Designing a minibinder against a Lewinellaceae cold-shock protein

Our target was a cold-shock protein from Lewinellaceae, or possibly one domain of it. Its site was a face of beta strands with neighbouring loops and a bit of helix, where exposed aromatic side chains lay among charged ones.

Here is the target sequence: MDSAPSFGTIVFYLPERGFGYLRLRGSREEFHFRRRNLLVATVRKGDLVRFVLRDGPQGYYADAIEPAGLA

And here is the starting design, a helical minibinder of 94 residues: SVEELFEDVEELIEDMEIVIENYKQIDFETFRNFLTKAKKVAKRHKKVLKELKKKVPKYKKKYERLRKRLSELLDELEEKYKEKKEEYEEEQNQ

Predicted structure:
Amino acid sequence: MDSAPSFGTIVFYLPERGFGYLRLRGSREEFHFRRRNLLVATVRKGDLVRFVLRDGPQGYYADAIEPAGLA
Amino acid sequence: SVEELFEDVEELIEDMEIVIENYKQIDFETFRNFLTKAKKVAKRHKKVLKELKKKVPKYKKKYERLRKRLSELLDELEEKYKEKKEEYEEEQNQ
């Protein structure tokens, strides 16, 4: 049951802890992610990203996070 | 499995500790969203740990320790939430 790709904006990312949140475009919904969920080395607040939602033990989270092409 | 439960609970505990440690860097809406989800998940874990204490007592002390830690962290999150809510409401009145 893979979801279609989603787009959003990084709300925060703590590189020393490998933990962050992003917000779905056009929504107030936010999802957590970890360093292992990034396809790039790091992200910063405000980055536009593409991602896939996955269901986990703490609810949905963002995976396969990568820069969105044209901002 | 009990081992998977322990991993899930420890992961939530770590996330709660991270958010508490960094709460000033997290805006109010995101903090509120985290707390809402954490309360629901933590309460579910606490219920399962309580049931396991009766059904699979082999790890009784660990169930009790994890339940206690979840409760302590929820209390700390609620304190930070009240603090952030007051700050947010003051900013909206400016």

Let me orient you. On the binder's first helix, Asp15, Ile18 and Val19 lay against target Phe19, while Glu11, Asp15 and Glu21 paired with target arginines. On its second helix, Thr30 and Phe34 covered target Tyr21, and Val41 and Arg44 met the target loop carrying Pro57 and Gln58.

Every structure and every effect on binding here was computed, not measured. A script chose the mutations, and each variant was built from and compared with the best design so far, which I will call the template.

Variant 1. We begin with p.Leu5Phe, and the direction of predicted binding was upward. Neither leucine nor phenylalanine at this first-helix position kept a lasting contact with the target. Elsewhere, binder Lys37 gained hydrogen bonds to target Tyr21 and His32. The larger ring may have adjusted how the helices sat together, but the contacts do not establish a cause. This variant became the template.

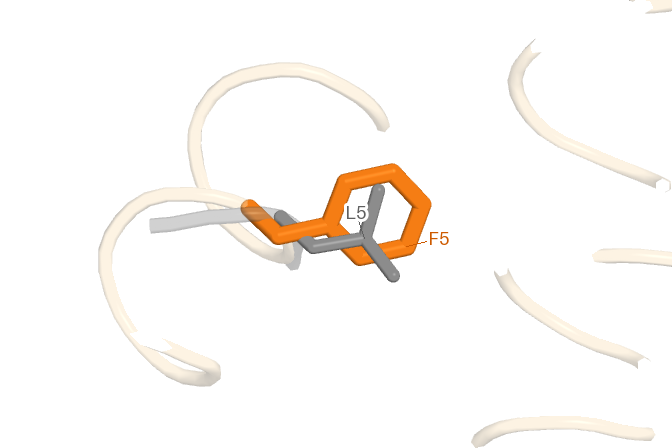
The p.Leu5Phe site, with the old side chain gray and the new one orange; target residues, blue in these close-ups, are too distant to appear here. Dashes in these pictures mark polar contacts in a single prediction; the text counts only contacts that most of the models share.

Variant 2. Within the binder, p.Asp15Asn greatly decreased predicted affinity for the target. Aspartate had rested on target Phe19, formed a salt bridge with Arg34 and hydrogen-bonded to Gln58. Asparagine, similar in shape but neutral, kept those partners, although the salt bridge became a hydrogen bond. Binder Glu14 picked up a salt bridge to target Arg34, and binder Lys37 left target Tyr21 and His32 for the backbone of Glu30. My inference is that Arg34 needed a well-placed negative charge, and Glu14 was a poor stand-in. The template stayed.

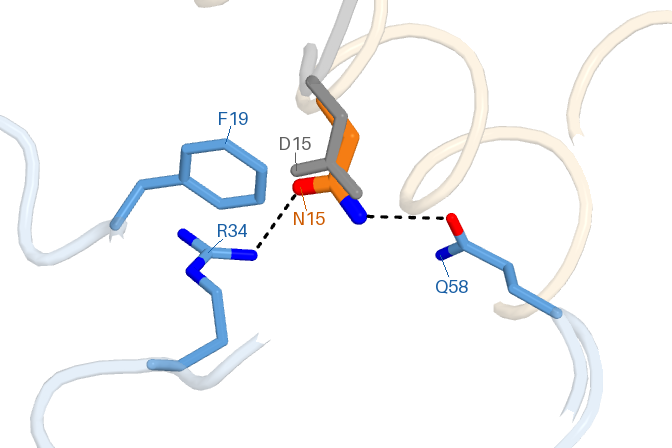
The p.Asp15Asn mutation with target Phe19, Arg34 and Gln58.

Variant 3. The model said p.Asp15Asn + p.Gln25Glu weakened the interface severely. Position 15 again traded its salt bridge with target Arg34 for a hydrogen bond, and binder Glu14 and Lys37 shifted as before. At the end of the first helix, Gln25 had grazed target Leu14, whereas glutamate made no lasting contact. Binder Leu12 settled against target Gln58, but this brought no rescue, and neither mutation was kept.

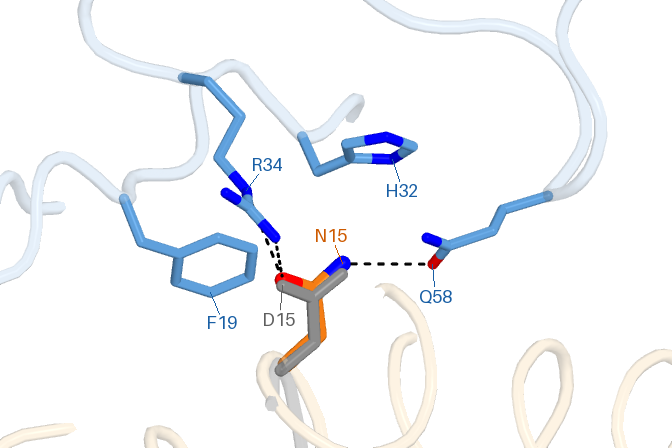
The p.Asp15Asn mutation among target Phe19, His32, Arg34 and Gln58.

Variant 4. For p.Asp15Arg + p.Val19Leu + p.Asn33Arg + p.Val41Ile, predicted binding went steeply downward. In the template, binder Val19 touched target Phe19, binder Asn33 hydrogen-bonded to target Glu30, and binder Val41 met target Gln58. The variant could not be placed reliably, so its contacts are unknown. An arginine at position 15 could plausibly repel target Arg34, but we cannot separate that from the other mutations. The template was unchanged.

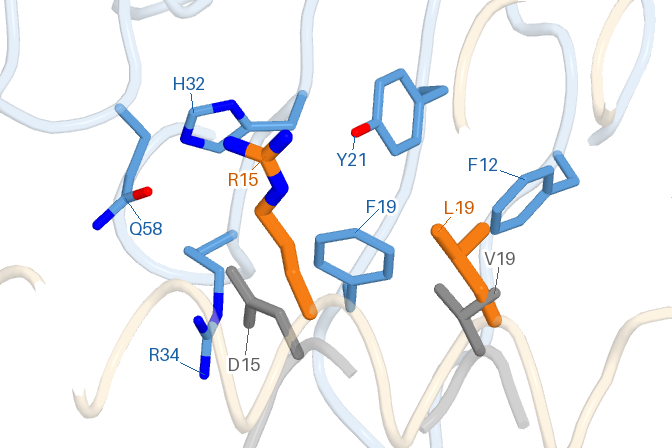
The p.Asp15Arg and p.Val19Leu mutations with target Phe12, Phe19, Tyr21, His32, Arg34 and Gln58.

Variant 5. The combination p.Asp15Asn + p.Gln25Pro + p.Glu29Thr + p.Asn33Asp sharply decreased the binder's expected affinity and was set aside. No trustworthy arrangement of the complex emerged, so we can only reason from the template. The mutations removed the acids that paired with target Arg34 and Arg28, put a negative charge near target Glu30, and introduced a proline, which cannot donate a backbone hydrogen bond, into a helix. Any of these could have hurt.

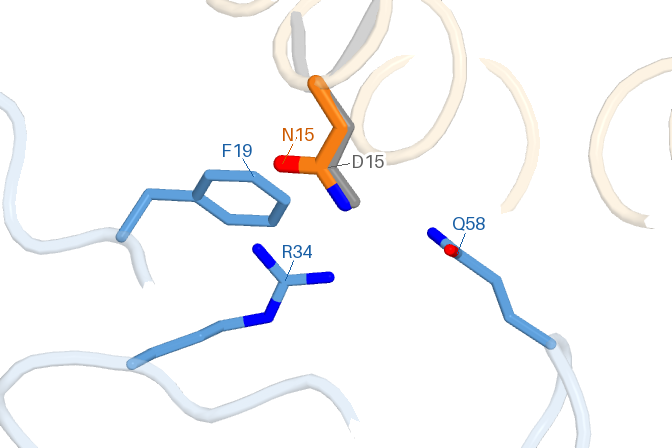
The p.Asp15Asn mutation near target Phe19, Arg34 and Gln58, with the variant overlaid on the template's pose.

Variant 6. According to the model, p.Glu14Asp left the interface about as strong as before. This shortened a first-helix side chain while preserving its charge. Neither acid engaged the target steadily in this setting, where binder Asp15 already paired with target Arg34. The template kept Glu14.

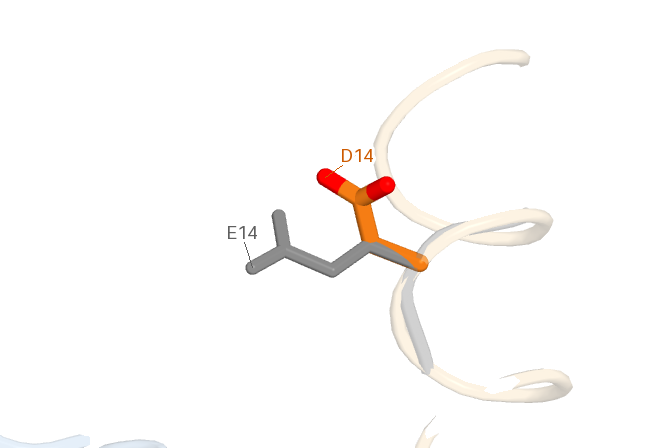
The p.Glu14Asp site, with no target residue near enough to show.

Variant 7. With p.Leu12His + p.Glu29Ile + p.Thr30Asn + p.Lys37Arg, the computed direction of binding was strongly downward. Binder Thr30 had nestled among target Val11, Phe12, Tyr21 and Glu30, hydrogen-bonding to the last. Threonine offers both a methyl and a hydroxyl, which seems apt for that mixed surface. The other mutations altered a glancing contact with target Gln58, the salt bridge to Arg28, and the hydrogen-bond donor to Tyr21 and His32. With no dependable structure, I cannot assign the blame. Nothing was carried forward.

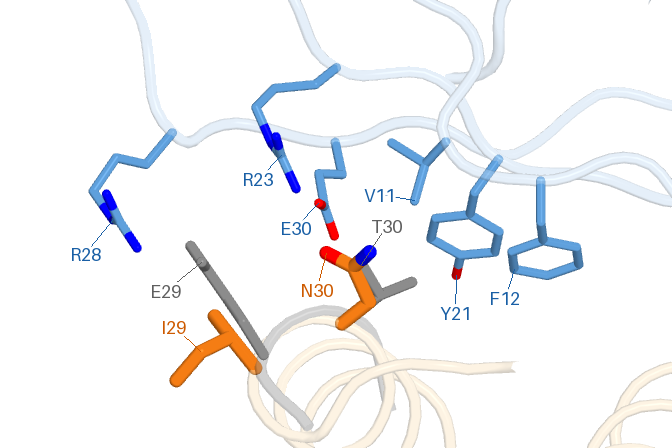
The p.Thr30Asn and p.Glu29Ile mutations, superimposed on the template's pose, with target Val11, Phe12, Tyr21, Arg23, Arg28 and Glu30.

Variant 8. Within the binder, p.Asp15Asn + p.Glu86Lys decreased modelled affinity by a wide margin. Position 86, on the third helix, had no lasting target contact with either charge. Asn15 again gave up the salt bridge to target Arg34, with the familiar shifts of binder Glu14 and Lys37, and binder Glu11 no longer lay against that arginine. The resemblance to variant 2 points toward position 15. The template stood.

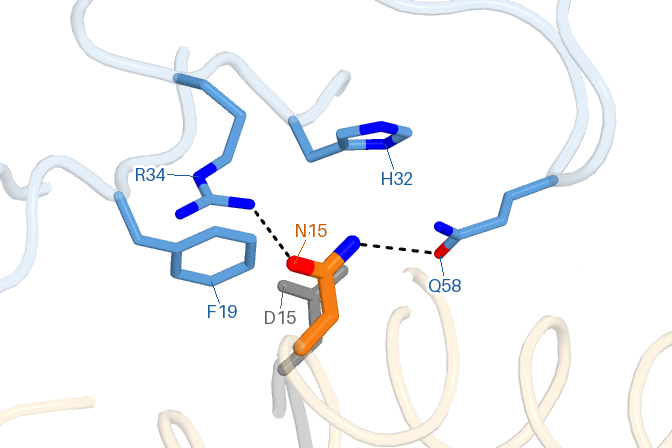
The p.Asp15Asn mutation beside target Phe19, His32, Arg34 and Gln58.

Variant 9. The model said p.Val41Ala weakened the interface greatly. Valine on the second helix had pressed against target Gln58, which the smaller alanine scarcely reached. Binder Leu12 gained contact with that glutamine, while binder Lys37 exchanged target Tyr21 and His32 for the Glu30 backbone. Trimming the valine with nothing to replace its bulk probably left this edge underfilled. The template retained Val41.

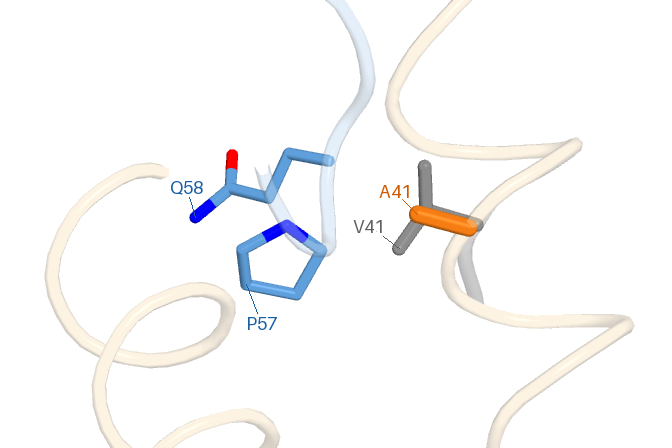
The p.Val41Ala mutation with target Pro57 and Gln58.

Variant 10. For p.Asp15His + p.Glu29Arg + p.Asn33Lys + p.Phe34Trp, expected binding moved far downward, and the binder's placement was uncertain. The acids facing target Arg34 and Arg28 were gone, the hydrogen-bond partner of target Glu30 was replaced, and the ring against target Tyr21 was enlarged. A more positive binder would seem ill suited to this arginine-rich site, though crowding by tryptophan is also possible. The variant was dropped.

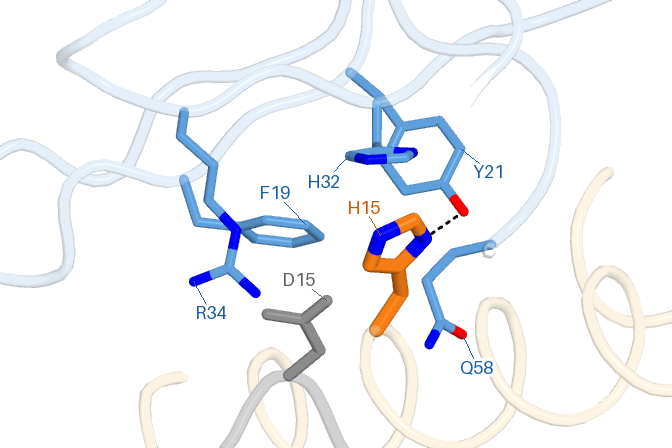
The p.Asp15His mutation with target Phe19, Tyr21, His32, Arg34 and Gln58.

Variant 11. The p.Glu21Val change decreased the binder's predicted affinity, plainly though less drastically. Glutamate on the first helix had formed a salt bridge with target Arg17, and valine, short and uncharged, found no steady partner. Binder Lys37 also lost its hydrogen bond to target His32. This single mutation suggests that pairing with Arg17 was worthwhile, and Glu21 stayed.

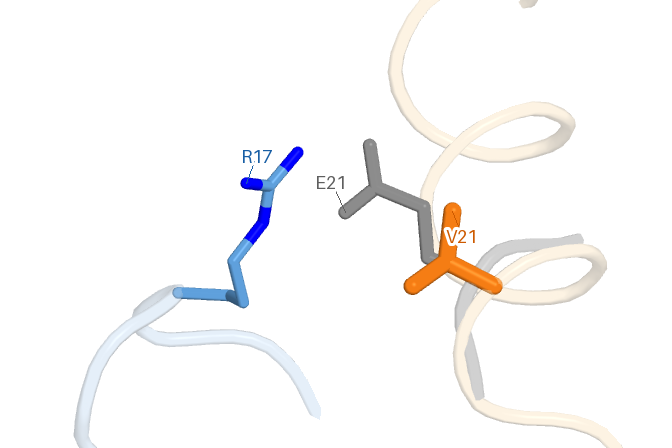
The p.Glu21Val mutation with target Arg17.

Variant 12. In the model, p.Glu11Ile + p.Asp15Glu + p.Phe34Ala + p.Val41Thr weakened the interface drastically. There was no reliable complex to inspect. Isoleucine could not preserve binder Glu11's salt bridges to target Arg34 and Arg36, and alanine removed the ring that covered target Tyr21. The acid at position 15 grew longer, and the side chain against target Gln58 became more polar. Their separate effects are unknown, and the template was unchanged.

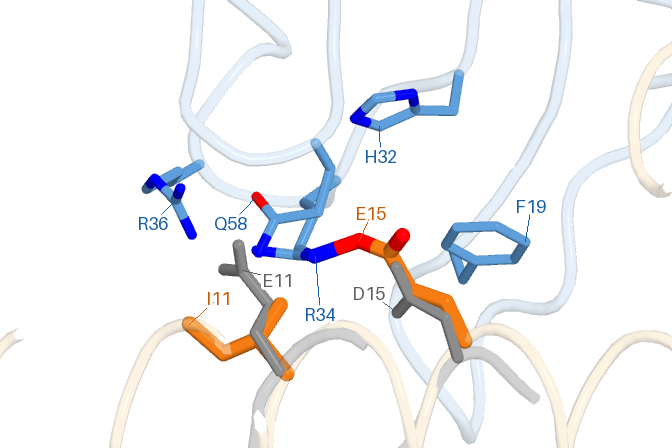
The p.Asp15Glu and p.Glu11Ile mutations with target Phe19, His32, Arg34, Arg36 and Gln58.

Variant 13. For p.Glu86Lys alone, predicted binding showed essentially no movement. This third-helix position had no persistent target contact before or after the charge reversal, which supports our reading that position 15 caused the loss in variant 8. The template kept Glu86.

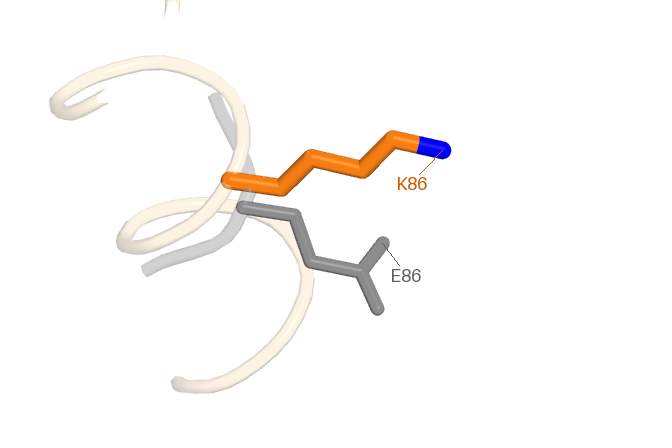
The p.Glu86Lys site, with no target residue within drawing distance.

Variant 14. Within the binder, p.Val41Ala + p.His45Met increased predicted affinity. Valine's firm contact with target Gln58 gave way to alanine's light touch on Pro57 and Gln58. One helical turn along, methionine brushed target Pro57, where histidine had made no steady contact. Binder Leu12 gained contact with target Gln58, and binder Phe34 with target Phe19. Binder Lys37 returned to the target's Glu30 backbone, so its bonds to Tyr21 and His32 were apparently dispensable. Now recall variant 9, where the same alanine alone was very costly. Met45 made the difference, perhaps by supplying flexible nonpolar bulk that let the helices resettle. This became the template.

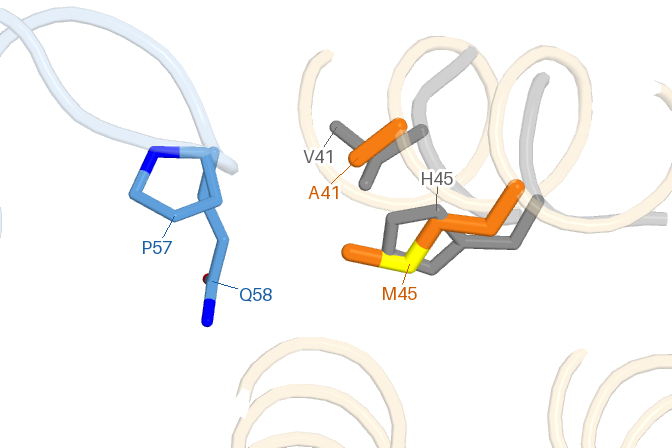
The p.Val41Ala and p.His45Met mutations with target Pro57 and Gln58.

Variant 15. The model said p.Arg65Glu left the interface intact, with much the same strength. Neither side chain at this third-helix position engaged the target, so extra negative charge away from the site seemed to offer nothing. It was not adopted.

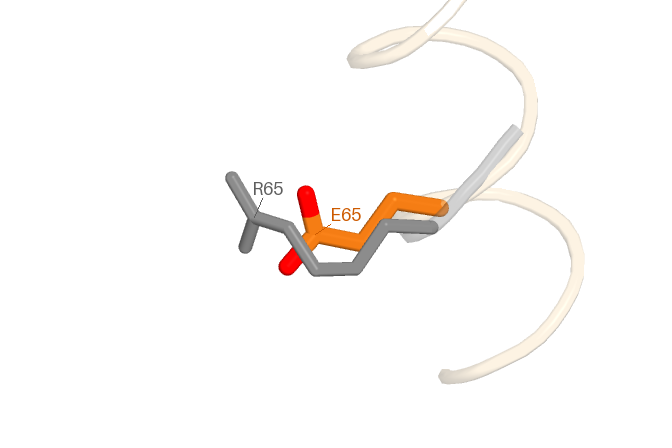
The p.Arg65Glu site, with no target residue close enough to draw.

Variant 16. For p.Glu14Asp + p.Asp15Asn + p.Gln25Glu + p.Arg32Glu, the direction of predicted binding was upward. Asn15 again lay on target Phe19 and hydrogen-bonded to Arg34 and Gln58. This time binder Asp14 formed salt bridges with target Arg17 and Arg34, where the template's glutamate had been idle. Position 25 lost its faint contact with target Leu14, and position 32 had no steady partner either way. Binder Asn33 and the backbone of Phe34 gained hydrogen bonds to target Tyr21, while binder Glu11 released target Arg34 and binder Thr30 left target Val11. I infer that Asp14 supplied the charge missing from position 15, although no variant isolated that pairing. All four mutations entered the template.

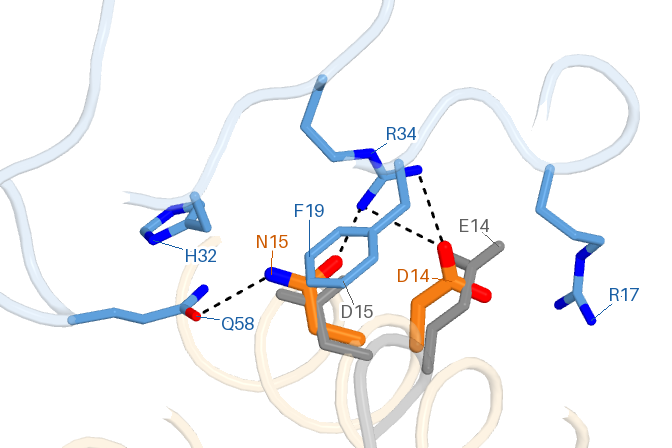
The p.Asp15Asn and p.Glu14Asp mutations with target Arg17, Phe19, His32, Arg34 and Gln58.

Variant 17. The combination p.Asp14Glu + p.Lys24Glu + p.Glu25Gln + p.Ala41Val greatly decreased computed affinity. Binder Glu14 held target Arg34 but lost Arg17, and the new hydrogen bonds to target Tyr21 disappeared. Position 24 remained out of contact. Notice that some contacts returned: binder Gln25 with target Leu14, binder Val41 with target Gln58, and binder Glu11 with target Arg34. They evidently did not compensate. The result fits the earlier poor showings of Glu14 beside Asn15, though the other mutations may have contributed. The template stayed.

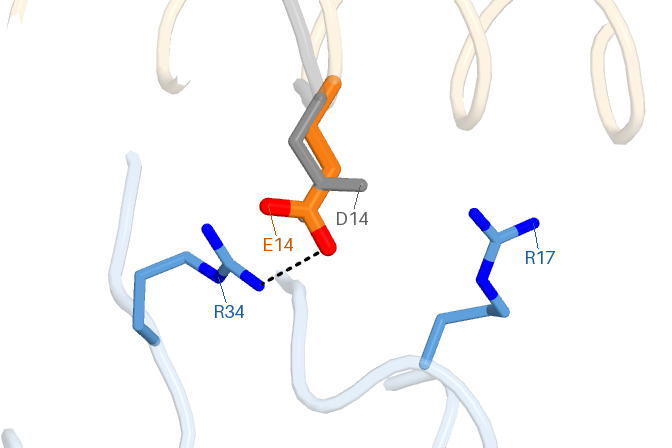
The p.Asp14Glu mutation with target Arg17 and Arg34.

Variant 18. On the current template, the model said p.Arg65Glu left interface strength about the same. As before, neither arginine nor glutamate had a lasting contact with the target, and Arg65 was retained.

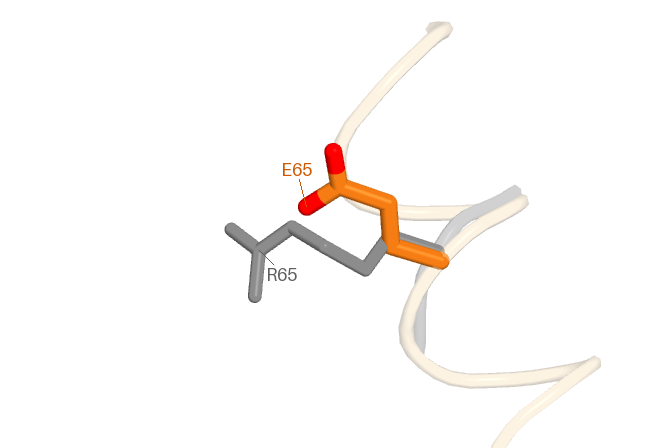
The p.Arg65Glu site, with the target too far away to be shown.

The best design overall was therefore variant 16, carrying p.Leu5Phe + p.Glu14Asp + p.Asp15Asn + p.Gln25Glu + p.Arg32Glu + p.Val41Ala + p.His45Met. Its predicted binding was far better than the starting design's, and its interface was modelled with confidence.

Here is its sequence: SVEEFFEDVEELIDNMEIVIENYKEIDFETFENFLTKAKKAAKRMKKVLKELKKKVPKYKKKYERLRKRLSELLDELEEKYKEKKEEYEEEQNQ

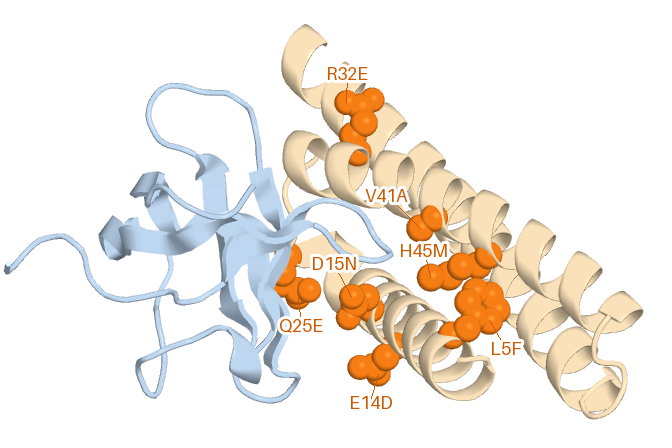
The whole final complex, with the target pale blue, the binder pale orange, and side chains that differ from the start as orange spheres.

So what did this target want? The predictions favored well-placed acids facing its arginines: binder Glu21 at target Arg17, and an aspartate at target Arg34. That aspartate could sit at binder position 15 or, in the best design, at position 14, with Asn15 supplying hydrogen bonds. Near target Pro57 and Gln58, they favored a small Ala41 together with the longer, nonpolar Met45. They also favored binder Phe5, for reasons the contacts left unclear.

The favored designs kept the target's aromatic face covered, with binder Ile18 and Val19 on target Phe19, binder Ile26 and Thr30 on target Phe12, and binder Thr30 and Phe34 on target Tyr21. Around them, binder Glu11 paired with target Arg36, and binder Lys37 and Arg44 ended up hydrogen-bonded to the target backbone. None of these was mutated alone, so their individual importance remains an inference.

The predictions argued against removing the charge at binder position 15 without an aspartate at 14, replacing Glu21 with a nonpolar residue, or shrinking Val41 on its own. Every variant that combined several substitutions at contact positions with the loss of an arginine-facing acid, leaving no aspartate to replace it, fared badly. Charge reversals on the third helix made little predicted difference.